Engineer: The target is a bacterial exonuclease domain-containing protein: MKLFDPSLRINLNRQNFELDEFIMIDVEASGLRHSSYPVEVAFASSTAAQANFLIKPTSEWLEKGEWDKNAEKLHGLSQQQLLQHGDNIVNVAQQLNKYLCGKLVLCNDLTYDGAWLSQLFKAANTSVTFHLMDLSALFDFWGEQKTKVFKEEYGKTLNTNEHRALPDAKRFVETYQAL

The starting minibinder is: SRSLHEFFRARRLADADDDDDDAVEIDEDDDYLSIRYGGYEYTVDRGFINRAAARMSADEREALKEAFQQIRELLEEDPNAGLIALYMLLSRLA

Predicted complex (target, then binder):
């Protein structure tokens, strides 16, 4: 399938398509229910650019939001740690926009990651400046064969219980770079 | 850097957490191309695209029109692939 003419040409073989920069963002949260809120966000890039932010909960999130002990057990972050060491939400949103502006940013689960990022940016009263898409969008573009290879490579990494945002994002980037 | 943000934006819809909606909706007027899919709305500012196209040859402008037509068809068949293709095209214009 040829999508563009030579002056606008994209790779005709979709399964061999490579992004100029592969960026994954990952979000850890207080729980999985609709009242949950983000507690950690990180991105990693195939360019080696990366950042990680613990997120200081807002007063509203503390008052009305869910804190699920099962989620705490998975990521190992307590509310006390977030209150003492978390970054201000405005700074987190501004830093994400600074690093990612105008770029395609992938996440593993847009329903959840998208909702938590929306909560972050809404609380920060800041507009998102990057394009968030589910990783499955790239899989759909590549097709079944390349998707299978990616998933097989992803499955080869050591299966430690690692529920922190930066290591999780980096695992996807390392998988992409190993293809 | 921030060139795409000036004419290509994505927003999470207010009711995105209510439904899992696989259906794509594509709306187009003189000013905007809008795509709703997966709880998000993607908008392309056609005015900005048209100004970029003004620096192109007639052949290049026709090729750009054909590229958008191909992307619209792909969006209806496979919205995720269509969105990636849209990003690719718009990145070349930035």
């Amino acid at each position: 399938m040829k999508l563009f003419d030579p002056s606008l040409r994209i790779n005709l073989n979709r399964q061999n398509f490579e992004l100029d920069e592969f960026i994954m963002i990952d979000v850890e949260a207080s729980g999985l229910r609709h009242s949950s809120y983000p507690v950690e966000v990180a991105f990693a890039s195939s360019t080696a650019a990366q950042a990680n932010f613990l997120i200081k909960p807002t007063s509203e999130w503390l008052e009305k939001g869910e804190w699920d002990k099962n989620a705490e057990k998975l990521h190992g972050l307590s509310q006390q740690q977030l209150l003492q060491h978390g970054d201000n939400i405005v700074n987190v949103a501004q830093q994400l926009n600074k690093y990612l502006c105008g770029k395609l940013v992938l996440c593993n689960d847009l329903t959840y990651d998208g909702a938590w990022l929306s909560q972050l940016f809404k609380a920060a009263n800041t507009s998102v400046t990057f394009h968030l898409m589910d990783l499955s969008a790239l899989f759909d573009f590549w097709g079944e064969q390349k998707t299978k290879v990616f998933k097989e490579e992803y499955g080869k990494t050591l299966n430690t219980n690692e529920h922190r945002a930066l290591p999780d994002a980096k695992r996807f980037v390392e998988t992409y770079q190993a293809l | 850097s921030r060139s795409l943000h000036e004419f290509f934006r994505a927003r999470r819809l207010a009711d995105a957490d209510d439904d899992d909606d696989d259906a794509v909706e594509i709306d187009e007027d003189d000013d905007y191309l809008s795509i709703r899919y997966g709880g998000y709305e993607y908008t392309v500012d056609r005015g900005f695209i048209n100004r970029a196209a003004a620096r192109m040859s007639a052949d290049e402008r026709e090729a750009l029109k054909e590229a958008f037509q191909q992307i619209r068809e792909l969006l209806e068949e496979d919205p995720n692939a269509g969105l990636i293709a849209l990003y690719m095209l718009l990145s070349r214009l930035a």

Analyst: All structures and binding outcomes here are computed predictions, and none has been measured.

Engineer: Binder L4 sits in a loop against target G102 and H131. What does L4H do?

Analyst: The modelled interaction gets much weaker, and no reliable binding pose emerges. Histidine is more polar than leucine and may suit this contact poorly.

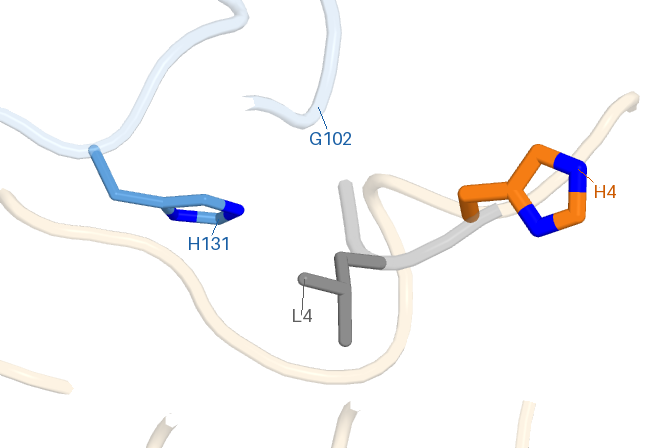
L4H near target G102 and H131, with the old side chain gray, the new one orange and target residues blue. Each close-up shows one of several predicted models, with close polar atoms joined by dashes; some don't hold up in repeat predictions, and the text doesn't count them.

Engineer: What about R12F+G38R? Binder R12, on the first strand, touches target A115, and loop residue G38 only grazes target L110.

Analyst: The pair is predicted to be advantageous and becomes the template. F12 lies against target G114, L117, S118, F121, V128 and L132, a largely nonpolar patch suited to an aromatic ring. R38 contacts target L110, hydrogen-bonds to T111 and forms a salt bridge with D134. Either mutation could account for the gain, or both.

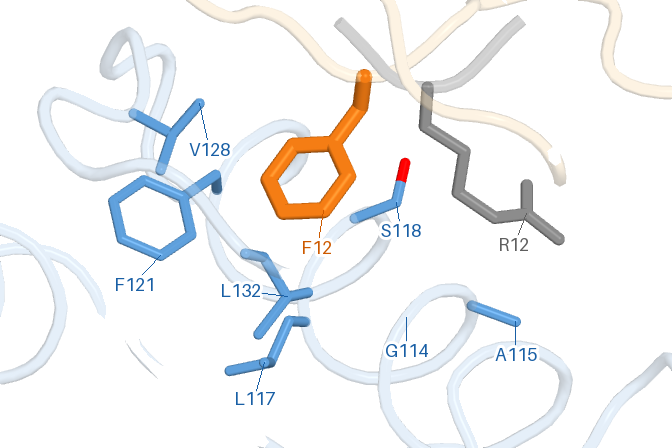
R12F among target G114, A115, L117, S118, F121, V128 and L132.

Engineer: Binder S91, in the third helix, has no lasting target contact. How does S91Q fare?

Analyst: It is predicted to be tolerated, with essentially no change, so the template keeps serine. Glutamine finds no lasting partner either, which probably explains the indifference.

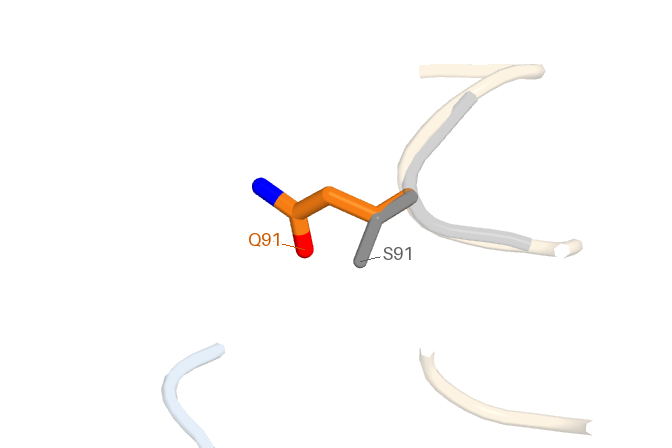
S91Q, with no target residue close enough to draw.

Engineer: And F8M+R38E? Binder F8, on the first strand, rests on target H131 and hydrogen-bonds to it through its own backbone. R38 engages target L110, T111 and D134.

Analyst: The calculation strongly disfavors this design and gives no dependable pose. Glutamate would put a negative charge near target D134, while methionine removes the ring beside H131. Their effects cannot be separated here.

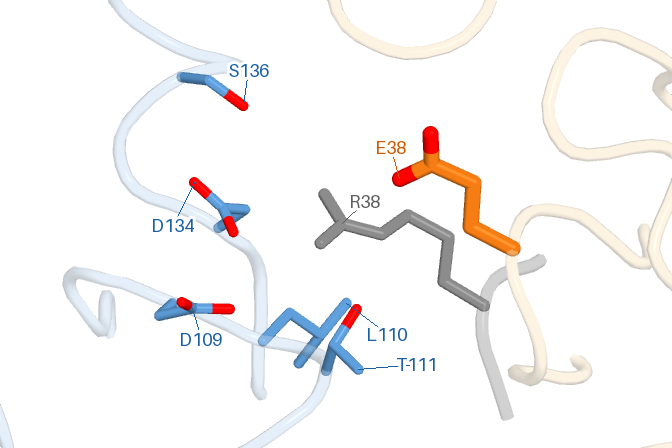
R38E near target D109, L110, T111, D134 and S136.

Engineer: On the binder's fourth strand, Y42 hydrogen-bonds to the backbone of target L132 and leans on M133. What happens with Y42L?

Analyst: It comes out far behind in the prediction, with no convincing placement on the target. Leucine lacks both the ring and the hydroxyl, so it probably cannot reproduce those contacts.

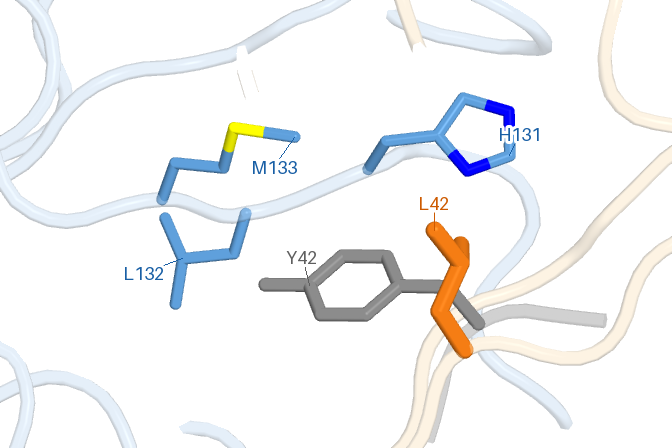
Y42L beside target H131, L132 and M133.

Engineer: Binder A85, in the third helix, just brushes target I10 and F141. What about A85N?

Analyst: This design is predicted to bind more weakly. N85 reaches target I10, but binder A81 loses contact with F141. A larger, polar amide may fit badly between these hydrophobic residues.

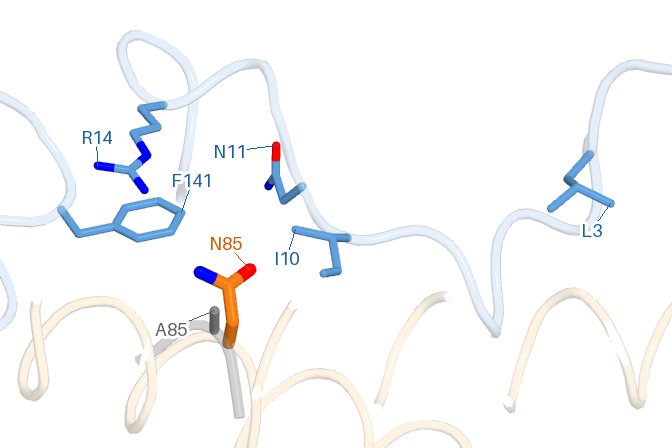
A85N near target L3, I10, N11, R14 and F141.

Engineer: Binder D78 lies in a loop close to target D140. What does D78N do?

Analyst: The modelled interaction gets much stronger, and this becomes the template. N78 settles against target D140. Asparagine keeps roughly the shape of aspartate without its charge, so the likely benefit is relief of repulsion between two acids.

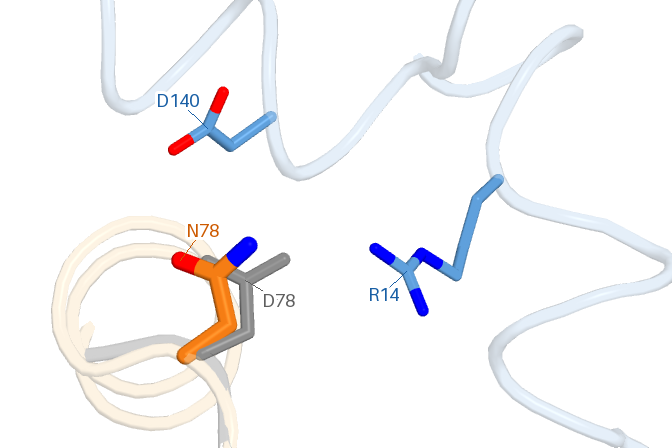
D78N near target R14 and D140.

Engineer: Take A10T+Y87A. Binder A10, on the first strand, lightly touches target V128, F130 and H131. Y87, in the third helix, lies on target K103 and L104 and hydrogen-bonds to the L104 backbone.

Analyst: The combination is predicted to be severely damaging. T10 contacts and hydrogen-bonds to target H131, but A87 merely skims M133, and binder L4 and F12 each lose a contact. Removing the tyrosine is a plausible cause, though the threonine may contribute.

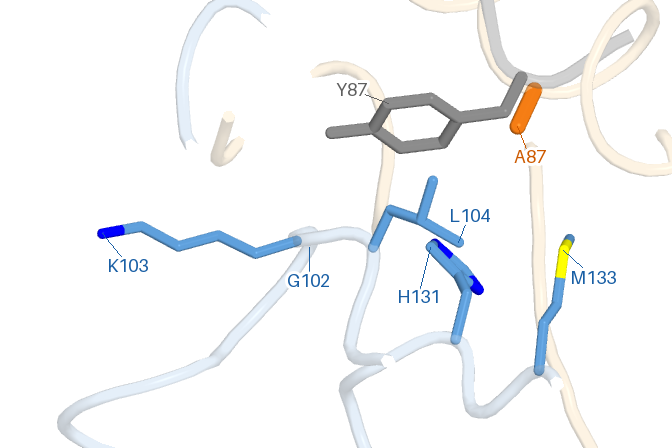
Y87A near target G102, K103, L104, H131 and M133.

Engineer: Binder I84, also in the third helix, nestles among target F17, M133, A137, L138 and F141. How does I84F compare?

Analyst: It is predicted to bind far more weakly. The ring reaches target L19 and L104 but gives up M133, while binder A81 loses F141 and Y40 loses H131. The pocket is hydrophobic, yet phenylalanine may be too bulky to enter without disturbing neighboring contacts.

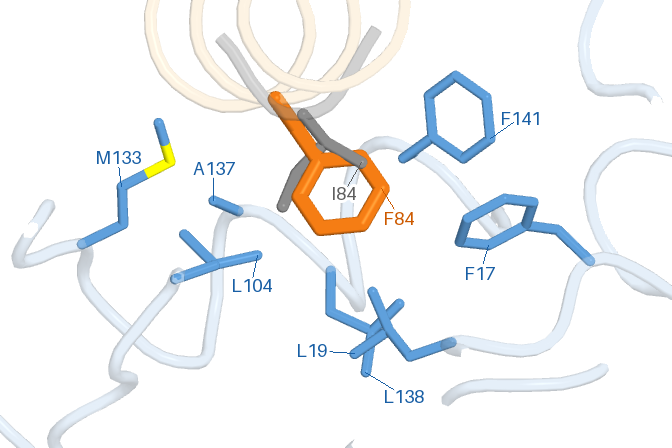
I84F among target F17, L19, L104, M133, A137, L138 and F141.

Engineer: What about H5M+I84F? Binder H5, in a loop, touches target C101 and T129, and I84 occupies that same pocket.

Analyst: This too falls far behind the template in the prediction. M5 trades target C101 for H131, F84 makes the same contacts as before, and binder R38 loses its hydrogen bond to T111. I84F alone suffices for a large predicted loss, so this says little about methionine except that it offers no rescue.

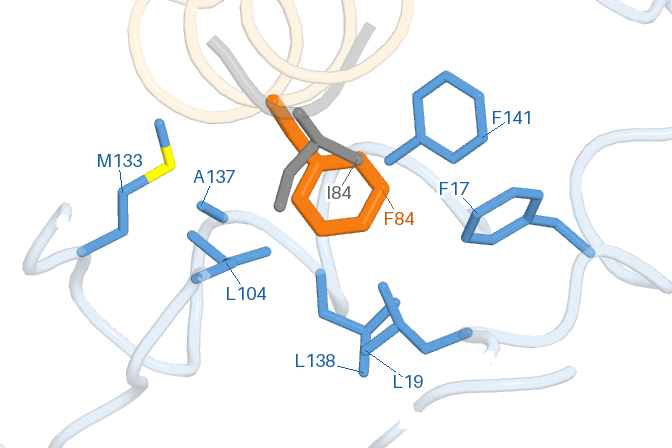
I84F, in the design with H5M, among target F17, L19, L104, M133, A137, L138 and F141.

Engineer: Binder R38 contacts target L110 and T111 and pairs with D134. What does R38F do?

Analyst: The calculation disfavors it. F38 holds no stable contact, although binder Y37 picks up target L110. Losing the salt bridge and hydrogen bond is the likely cost, suggesting that arginine contributes through its charged tip and that bulk is no substitute.

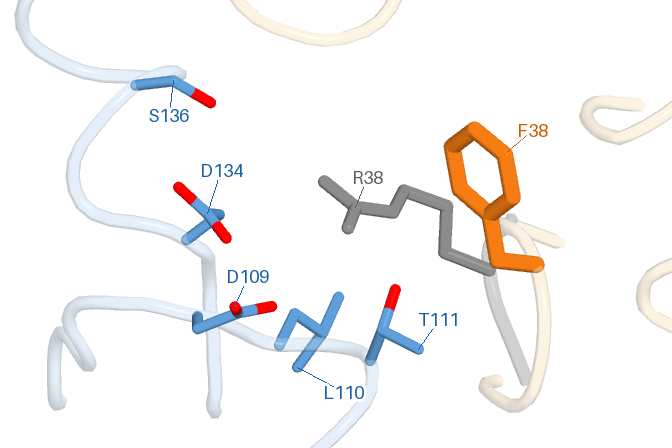
R38F near target D109, L110, T111, D134 and S136.

Engineer: And A10T+I84F? Binder A10 skims target V128, F130 and H131, while I84 sits in the pocket by target F17 and F141.

Analyst: The modelled interaction gets much weaker. T10 again hydrogen-bonds to target H131, and F84 again reaches L19 and L104, while binder L4 and Y40 lose H131. Phenylalanine could explain the drop by itself, so the effect of A10T alone remains unknown.

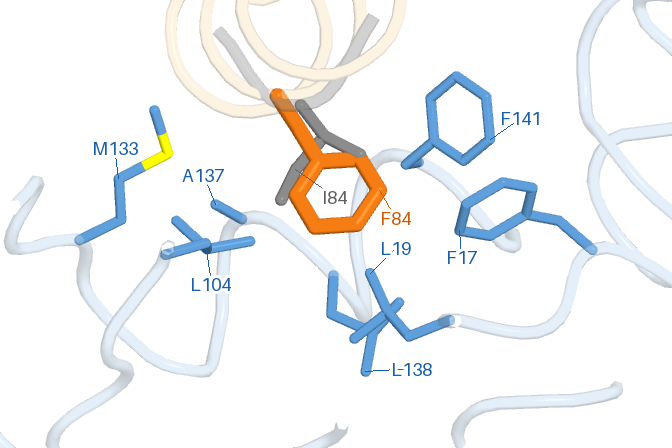
I84F, in the design with A10T, among target F17, L19, L104, M133, A137, L138 and F141.

Engineer: Binder F8 has its ring contact and backbone hydrogen bond with target H131. What about F8T?

Analyst: It comes out about level in the prediction, and the template keeps phenylalanine. T8 makes a hydrogen bond to target H131, though binder L4 loses touch with that residue. The ring appears dispensable, perhaps because threonine suits a strand and retains a link to the histidine.

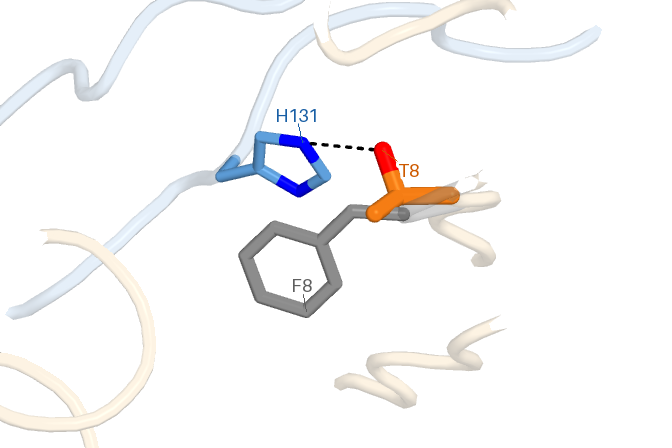
F8T beside target H131.

Engineer: Starting from those same F8 contacts with target H131, what does F8N do?

Analyst: It is predicted to be highly damaging. The binder shifts position, N8 has no consistent partner, and binder L4 and H5 lose their contacts with target H131, C101 and T129. Asparagine favors strands less than phenylalanine or threonine does, so it may fail to hold this segment against H131.

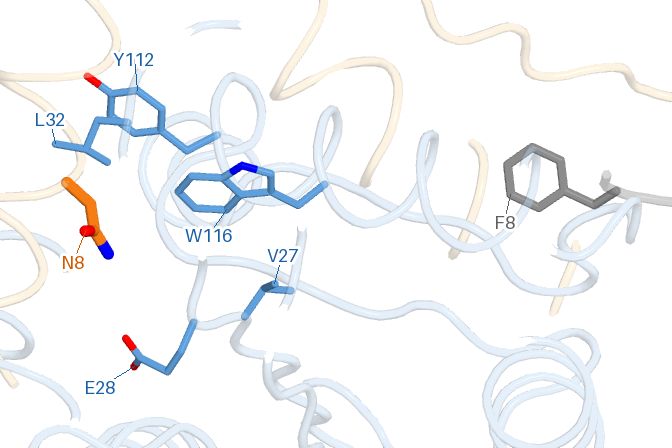
F8N, with the template overlaid on this design's pose and target V27, E28, L32, Y112 and W116 drawn.

Engineer: Binder Y40, on the fourth strand, touches target V128, H131 and L132 and hydrogen-bonds to the backbones of F130 and L132. How does Y40I fare?

Analyst: It is predicted to bind more tightly and becomes the template. I40 sits against target L110 and L132, and binder A10 gains firmer contact with H131. The tyrosine's hydrogen bonds are gone, but a compact, branched hydrophobic side chain may fit better between the two leucines.

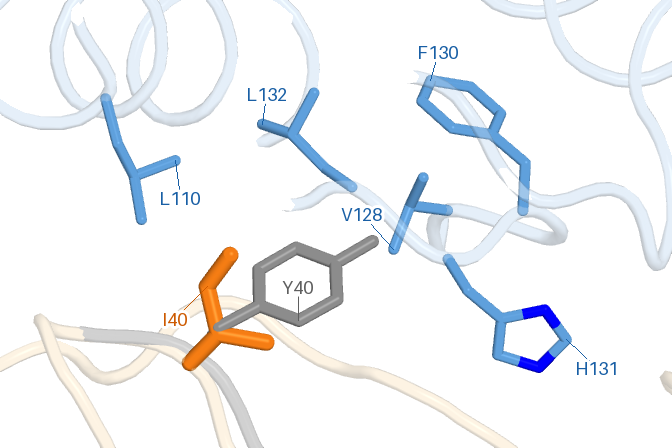
Y40I near target L110, V128, F130, H131 and L132.

Engineer: Which design is best overall?

Analyst: The one carrying R12F+G38R+Y40I+D78N, which the calculation favors strongly over the start: SRSLHEFFRARFLADADDDDDDAVEIDEDDDYLSIRYRGIEYTVDRGFINRAAARMSADEREALKEAFQQIRELLEENPNAGLIALYMLLSRLA

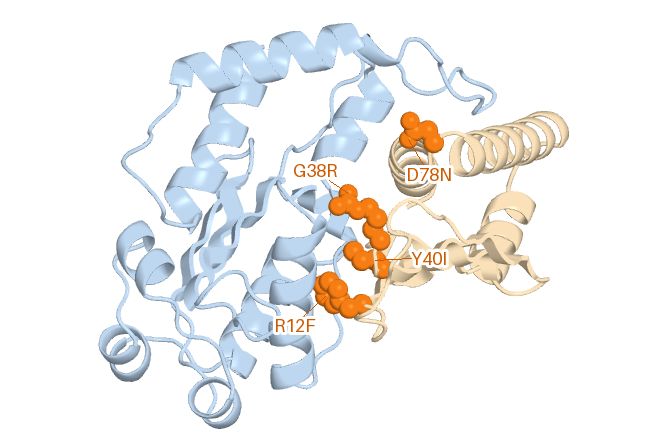
The final complex, with the target pale blue, the binder pale orange and the side chains that differ from the start as orange spheres.

Engineer: What does this target want from a binder?

Analyst: The predictions favor hydrophobic side chains that fit their sites: isoleucine at binder 84 among target F17, A137, L138 and F141, and isoleucine at binder 40 against target L110 and L132. The best design also places F12 on the patch around target F121 and Y87 against target K103 and L104, though neither was varied alone.

Around target H131 to M133, the calculation prefers leucine at binder 4, phenylalanine or threonine at 8, and tyrosine at 42. Near the target's acids, it favors arginine at binder 38 to pair with D134 and neutral asparagine at 78 beside D140.

It argues against an acid at binder 78, phenylalanine at 38 or 84, histidine at 4, leucine at 42, and asparagine at 8 or 85.